Design review of a minibinder against the flavin reductase RutF

The target was the Actinomycetes NADH-FMN oxidoreductase RutF, of the flavin reductase (DIM6/NTAB) family, possibly one domain of it: MTTFLEAPSGITPDLYRAVFRRYAAGVVIVTADAGFGPVGFTATSLASISLDPPLVSFALSTNASSWPTIAAAESVVVNFVGAHDHTLAARFATSGIDRFAGPTRWSRLRTGEPVLDDAAGHLRGRIDYRYPVGDHHLVVAEVTAAATRQHAPLVYHAGTYATVGPTPTHAPTSAPSPVPTPAPAPPA

The starting binder had 66 residues: MELTEQEEKAIDRLFKVIVTSLQPEKYPTPEAREELRKRMIAFAKEKKAKGLSFQEILKELVAEFM

Predicted complex (target, then binder):
């Protein structure tokens, strides 16, 4: 039974979340360093905005532990994680730990930004704008360098990490799969 | 306690974010902006003298001024 919650003055948080549980999102890890140590967080809000100039955007919560550094940083790295890196993505969504301690393997670009060695690719972006938007900041960055290799992408859907497969063409699948263990939600 | 050039640049970036993007109406004049900048620098020097790392100072600046 599907229940719609309507509010004359606005959308409830429960309805908002229910709609977005059905929306599959690619998973990235944003990393930065303002000169005083690395920070990073898992994001599902990455968007390609423009090709000329090449712009991306992402959002992070006002309360995110990474925000003070990203507010002060010149640049970020967007790390594209693959399906095999779901544990890494979960780590960068976990509060109260040193996300850059072992077993996290990371290094620095020549320009100083942290980059995750296990990521399948990355973008380096110079931060152009930081806009307050509700309970988040929208960050817009111009892409200045990139690296990529083939990988199976990591997706966040219905409260869990997943990967993509081809669309069904013919016969249905056989036995049902076990119910996945819920992963921590990425920071909004 | 004195701040390094790197530390001052980081404070300058936070300051610019506050006055241009986050709270431009609160700091509409050059005089109000300069007063804010001086308060942020003094705050950071005080925290540095108390032994905080600059990553901790960035968190404190955000909490105090944002």
């Amino acid at each position: 039974m599907t229940t719609f919650l309507e509010a004359p003055s606005g959308i409830t948080p429960d309805l908002y979340r229910a709609v977005f549980r059905r929306y599959a999102a690619g998973v990235v890890i944003v990393t930065a360093d303002a000169g005083f140590g690395p920070v990073g967080f898992t994001a599902t809000s990455l968007a390609s905005i423009s090709l000329d100039p090449p712009l991306v955007s992402f959002a992070l919560s006002t309360n995110a532990s990474s925000w003070p550094t990203i507010a002060a940083a010149e640049s970020v790295v967007v790390n594209f994680v693959g399906a095999h890196d779901h544990t890494l993505a979960a780590r960068f969504a976990t509060s109260g730990i040193d996300r850059f301690a072992g077993p996290t393997r990371w290094s620095r670009l020549r320009t100083g930004e942290p980059v995750l060695d296990d990521a399948a690719g990355h973008l380096r972006g110079r931060i152009d704008y930081r806009y307050p938007v509700g309970d988040h900041h929208l960050v817009v960055a111009e892409v200045t360098a990139a690296a990529t290799r083939q990988h199976a992408p990591l997706v966040y859907h219905a409260g869990t990490y997943a990967t993509v497969g081809p669309t069904p063409t013919h016969a249905p699948t056989s036995a049902p799969s076990p119910v996945p263990t819920p992963a921590p939600a990425p920071p909004a | 306690m004195e701040l390094t050039e790197q530390e001052e640049k980081a404070i300058d970036r936070l300051f610019k974010v506050i006055v241009t993007s986050l709270q431009p109406e609160k700091y509409p004049t050059p005089e109000a902006r300069e007063e804010l900048r001086k308060r942020m620098i003094a705050f950071a020097k005080e925290k540095k003298a108390k032994g905080l790392s600059f990553q901790e100072i960035l968190k404190e600046l955000v909490a105090e001024f944002m």

The site ran from the target's G35 and F36 loop, across a helix bearing P68, A71 and A72, to strand residues R130, P132 and H137. Binder helix 1 spanned all three regions, with its R13 forming a salt bridge to target E74, while helix 3 lay against F36 and the target helix.

All structures and effects on binding described here came from computation, not experiment. At each step a script made swaps in the parent, meaning the best design so far. Swaps always name binder residues.

1. E7Y/S21F changed two helix 1 residues: E7 had rested on target F36, and S21 had grazed target R130 and P132. With the pair in place, predicted binding fell sharply, and the parent stayed. No reliable pose emerged. Two added aromatic rings may have crowded the interface, but there were no contacts to confirm this.

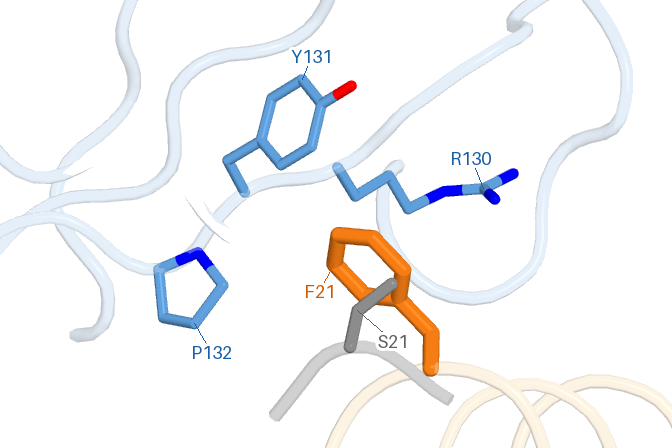
S21F beside target R130, Y131 and P132, with the old side chain gray, the new one orange and target residues blue. Dashes in these pictures mark polar contacts in a single prediction; the text counts only contacts that most of the models share.

2. S21T/L22A altered helix 1 where S21 had brushed target R130 and P132, and L22 had lain against P132 and H137. With these swapped in, the binder was predicted to bind much like the parent, which was retained. T21 hydrogen-bonded to the target R130 backbone, while A22 scarcely reached P132. Binder M66 gained target W67, and binder L14 lost target A71. Gains and losses may have cancelled.

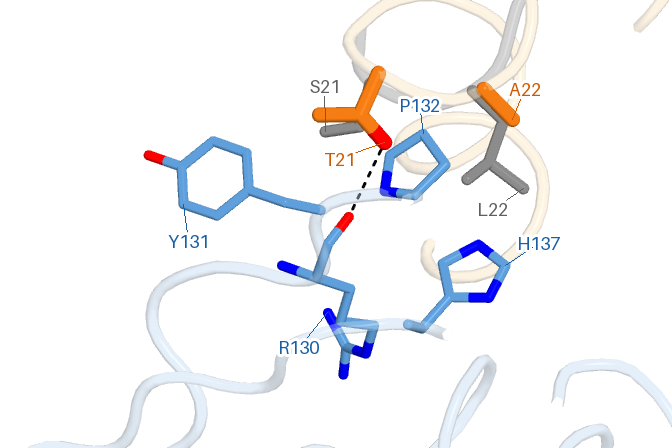
S21T/L22A with target R130, Y131, P132 and H137.

3. F54Y/M66L replaced F54 in helix 3, which had leaned on target F36, and the terminal M66, which had skimmed target W67 and A71. The modelled binder appeared to underperform the parent badly and was dropped. It could not be placed with confidence. A hydroxyl may have been costly to bury beside F36, though neither swap was tested alone.

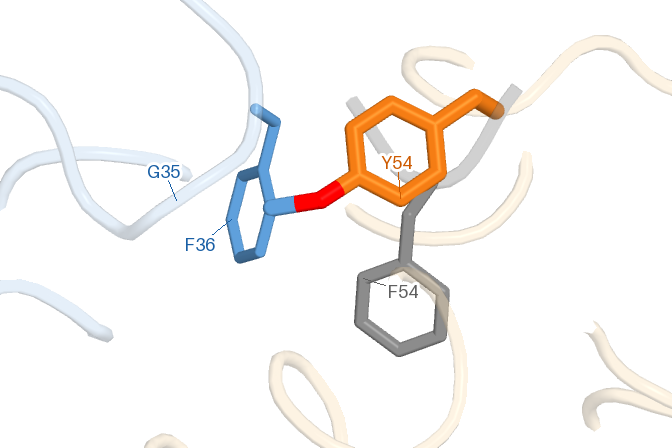
F54Y with target G35 and F36.

4. L22Q/V62I changed L22, which had touched target P132 and H137, and helix 3 residue V62, which had sat on target P68. Predicted binding was weaker than for the parent, so neither swap was kept. Q22 still met P132 and hydrogen-bonded to H137, and I62 stayed on P68. Helix 3 gained contacts, but binder R13 lost its salt bridge to target E74 and binder L14 left target A71, which perhaps outweighed them.

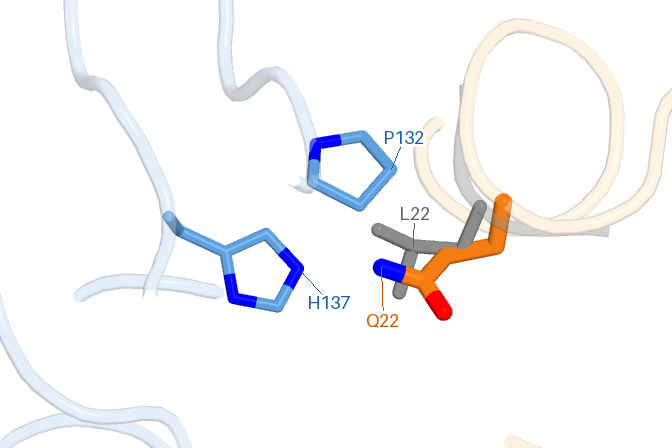
L22Q with target P132 and H137.

5. A10L/L14A moved bulk along helix 1, where A10 had faced target F36 and L14 had covered target A71 and A72. Computed binding fell steeply, and the parent stood. No dependable pose was found. Leucine may not have fitted so close to F36, or alanine may have left a hollow over the target helix.

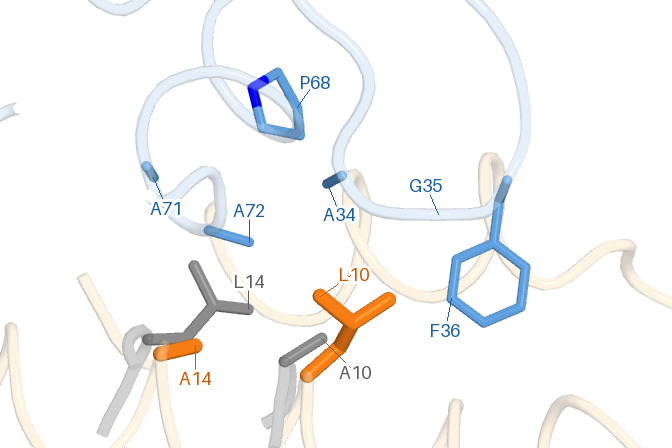
A10L/L14A with target G35, F36, P68, A71 and A72.

6. Q6K/M66Q replaced Q6 in helix 1, which had lain against target G35 and F36, and M66, with its faint touch on target W67 and A71. The design ended up a stronger predicted binder and became the parent. K6 kept the packing and hydrogen-bonded to the G35 backbone, while Q66 hydrogen-bonded to W67. Either bond, or both, plausibly repaid the lost contact between binder L14 and target A71.

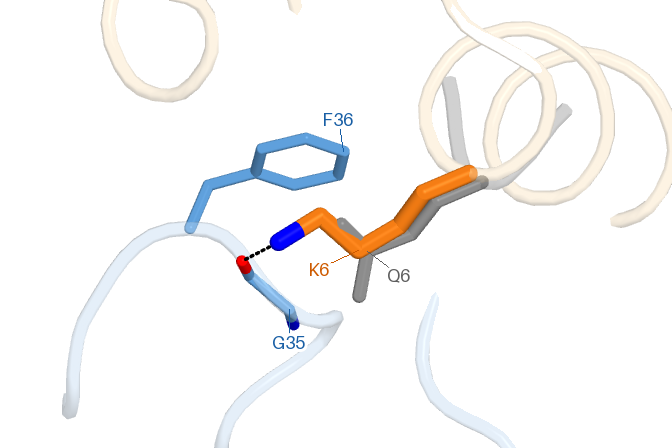
Q6K with target G35 and F36.

7. F54M/K59A changed helix 3, where F54 had met target F36 and K59 had met target P68. In the prediction the binder appeared to outbind the parent, and both swaps were carried forward. M54 and A59 kept the same partners, and binder R13 gained a hydrogen bond to the target A34 backbone. Flexible methionine, small alanine or both may have let the binder settle more closely.

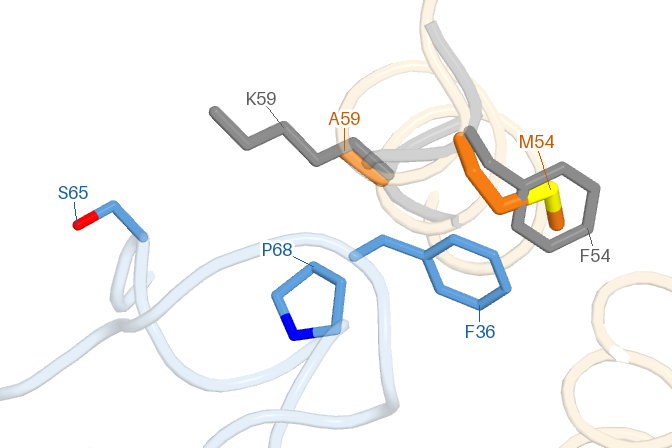
F54M/K59A with target F36, S65 and P68.

8. K45E/Q55L involved K45 in helix 2, which had no steady target contact, and Q55 in helix 3, which had touched target F36 and hydrogen-bonded to the G37 backbone. Expected binding was about the same as for the parent, which stayed. E45 likewise found no partner, and L55 kept only the F36 contact. Nonpolar packing may have made up for the missing bond.

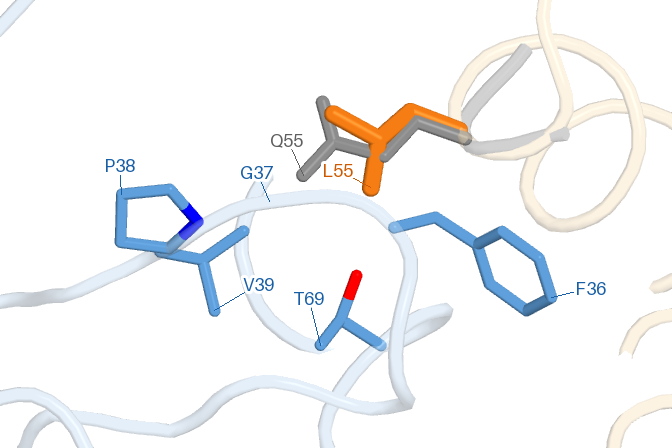
Q55L with target F36, G37, P38, V39 and T69.

9. M54Y/Q66R replaced M54, which had rested on target F36, and Q66, which had bonded to target W67. Predicted binding dropped sharply, and the pair was discarded. Y54 still met F36, but R66 hydrogen-bonded to target N63 instead. Binder R13 lost target A34, and binder L22 lost target W67 and P132, suggesting a shifted pose. Tyrosine at 54 had again accompanied a large loss, though never alone.

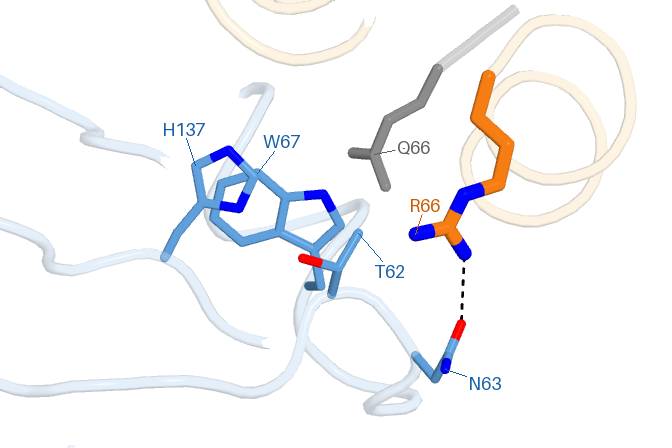
Q66R with target T62, N63, W67 and H137.

10. S53N/Q55L changed loop residue S53, which had no lasting target contact, and Q55, which had engaged target F36 and the G37 backbone. The design ended up binding like the parent in the model and was not adopted. N53 found no steady partner, and L55 lay on F36. Together with step 8, this suggested that leucine could stand in for glutamine there.

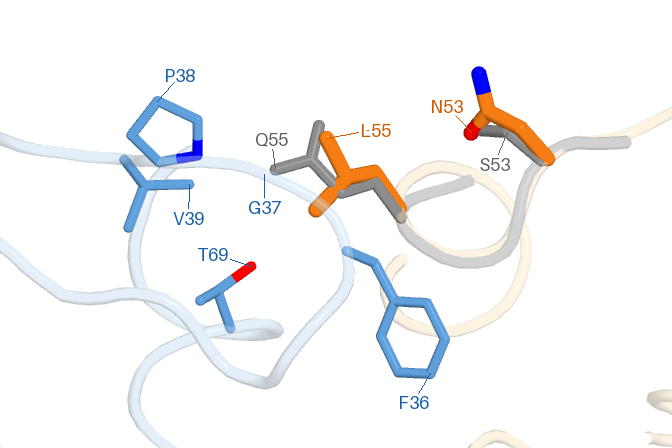
S53N/Q55L with target F36, G37, P38, V39 and T69.

11. L22F/V62E replaced L22, which in this parent had touched target W67 and P132, and V62, which had covered target P68. The binder appeared to fall far short of the parent in predicted binding and was set aside. F22 moved to target H137, and E62 lay against and hydrogen-bonded to W67. Binder Q66 lost its W67 bond, and binder R13 lost target A34. Glutamate may have displaced Q66 while leaving the nonpolar proline less covered.

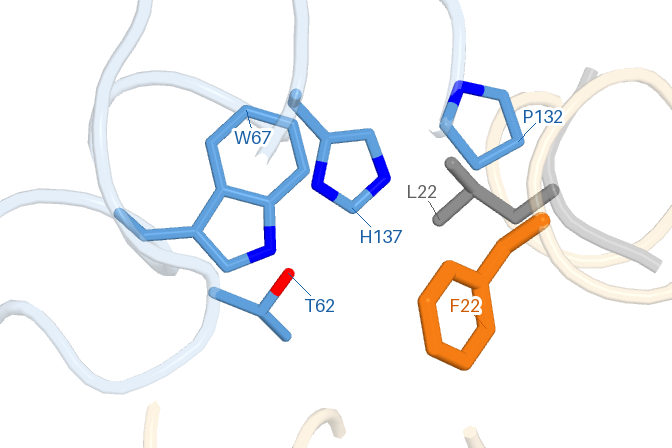
L22F with target T62, W67, P132 and H137.

12. M54Q/V62I altered the helix 3 contacts of M54 with target F36 and V62 with target P68. Computed binding was far weaker than for the parent, which remained. No trustworthy pose resulted. A polar amide may have suited F36 poorly, but isoleucine at 62 had also featured in the loss at step 4, so the cause stayed open.

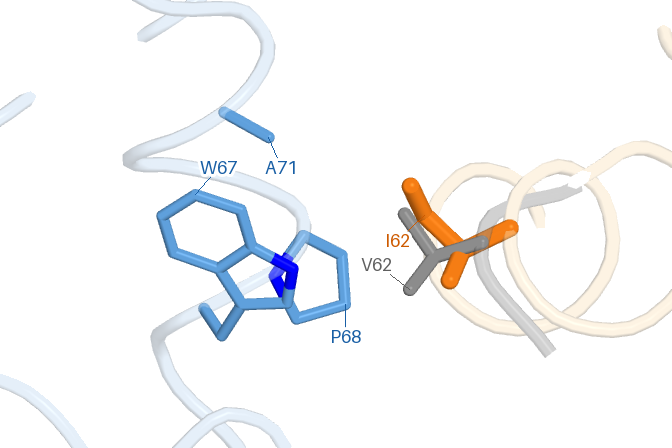
V62I with target W67, P68 and A71.

13. L22K/Q55V replaced L22, which had met target W67 and P132, and Q55, which had met target F36 and the G37 backbone. Predicted binding fell, and the parent was kept. K22 retained only P132, and V55 only F36. Binder V17, L58 and V62 gained contacts on the target helix, but binder R13 lost target A34. The added packing apparently did not cover the losses.

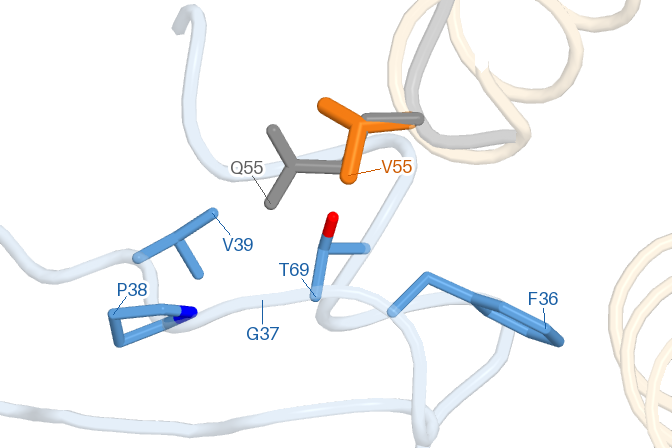
Q55V with target F36, G37, P38, V39 and T69.

14. L22N/M54L changed L22, which had rested on target W67 and P132, and M54, which had rested on target F36. The design ended up a weaker predicted binder and was dropped. L54 stayed on F36, but N22 had no steady contact. Binder V17 gained target W67 and A71, and binder S21 bonded to target H137, while binder R13 and Q55 lost their bonds to target A34 and G37. The binder may have traded away part of its hold on that loop.

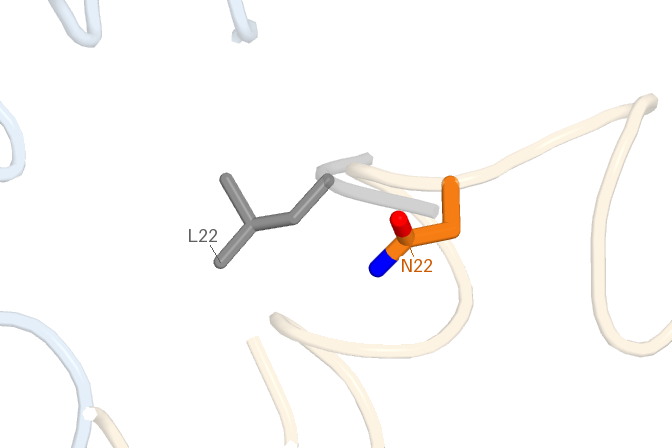
L22N, with the old binder laid onto the new pose and no target residue close enough to draw.

15. K6I/S21M replaced K6, which had touched target F36 and bonded to the G35 backbone, and S21, which had grazed target R130 and P132. The modelled binder appeared to underperform the parent and was not kept. M21 reached target Y129 and Y131, and binder L58 joined I6 on F36. Isoleucine's side chain could not donate the G35 bond, and binder R13 lost target A34, probably loosening the hold on the loop.

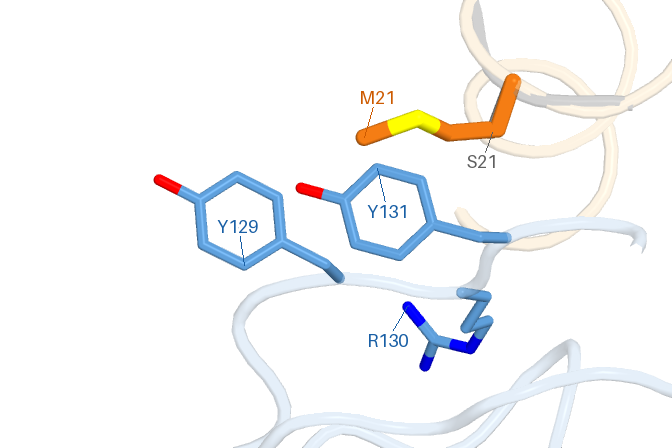
S21M with target Y129, R130 and Y131.

16. R13N/Q66N shortened two polar side chains. R13 had bonded to the target A34 and A72 backbones and paired with E74, and Q66 had bonded to target W67. Expected binding was weaker than for the parent, which stood. N13 kept A72 and hydrogen-bonded to E74 but missed A34, and binder K9 took over the salt bridge. N66 had no steady contact. Asparagine was probably too short at one or both positions.

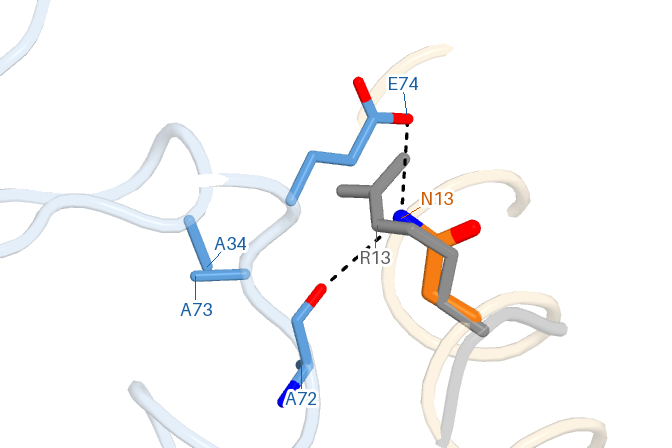
R13N with target A34, A72, A73 and E74.

17. V17T/R33H changed V17 in helix 1, which had leaned on target R130, and R33 in helix 2, which had no steady target contact. Predicted binding rose, and both swaps were kept. T17 preserved the packing and added hydrogen bonds to R130 and the target A71 backbone, while H33 found no partner. A hydroxyl on a valine-sized side chain was the likelier cause, although the swaps were not separated.

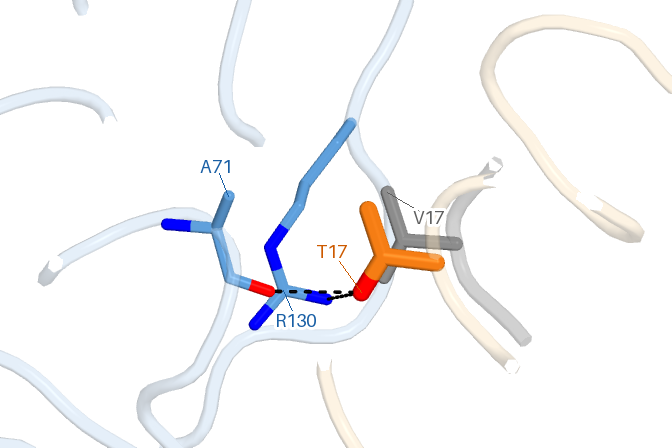
V17T with target A71 and R130.

The best design carried Q6K/V17T/R33H/F54M/K59A/M66Q, had a confidently modelled interface, and was predicted to bind far better than the start: MELTEKEEKAIDRLFKTIVTSLQPEKYPTPEAHEELRKRMIAFAKEKKAKGLSMQEILAELVAEFQ

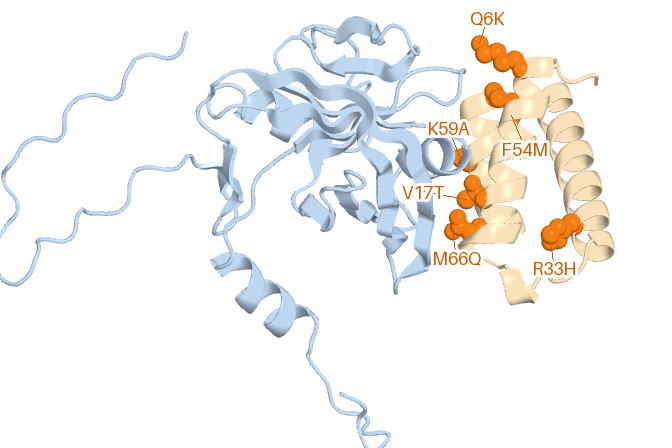
The final complex, with the target pale blue, the binder pale orange and side chains that differ from the start as orange spheres.

The predictions favored a binder that surrounded target F36 and hydrogen-bonded to the nearby backbone. Binder K6, E7, A10, M54 and Q55 supplied that arrangement, with a long hydrogen-bond donor at 6, a small residue at 10 and a flexible nonpolar one at 54. Leucine appeared tolerable at 55. Binder R13 offered the length and charge to link target A34, A72 and E74, and its A34 bond was missing from every weaker design after step 7 that had a reliable pose.

Along the target helix, the favored design placed nonpolar L14, L58, A59 and V62 over target P68, A71 and A72. It used a small hydroxyl-bearing residue at 17 between target A71 and R130, and glutamine at 66 to reach target W67. Leucine remained preferred at 22, although alanine held level alongside S21T.

The predictions disfavored designs with tyrosine or glutamine at 54, glutamate or isoleucine at 62, bulky residues at 21, polar or aromatic residues at 22, asparagine at 13 and 66, or bulk moved from 14 to 10. Because swaps always came in pairs, each single-position preference remained an inference.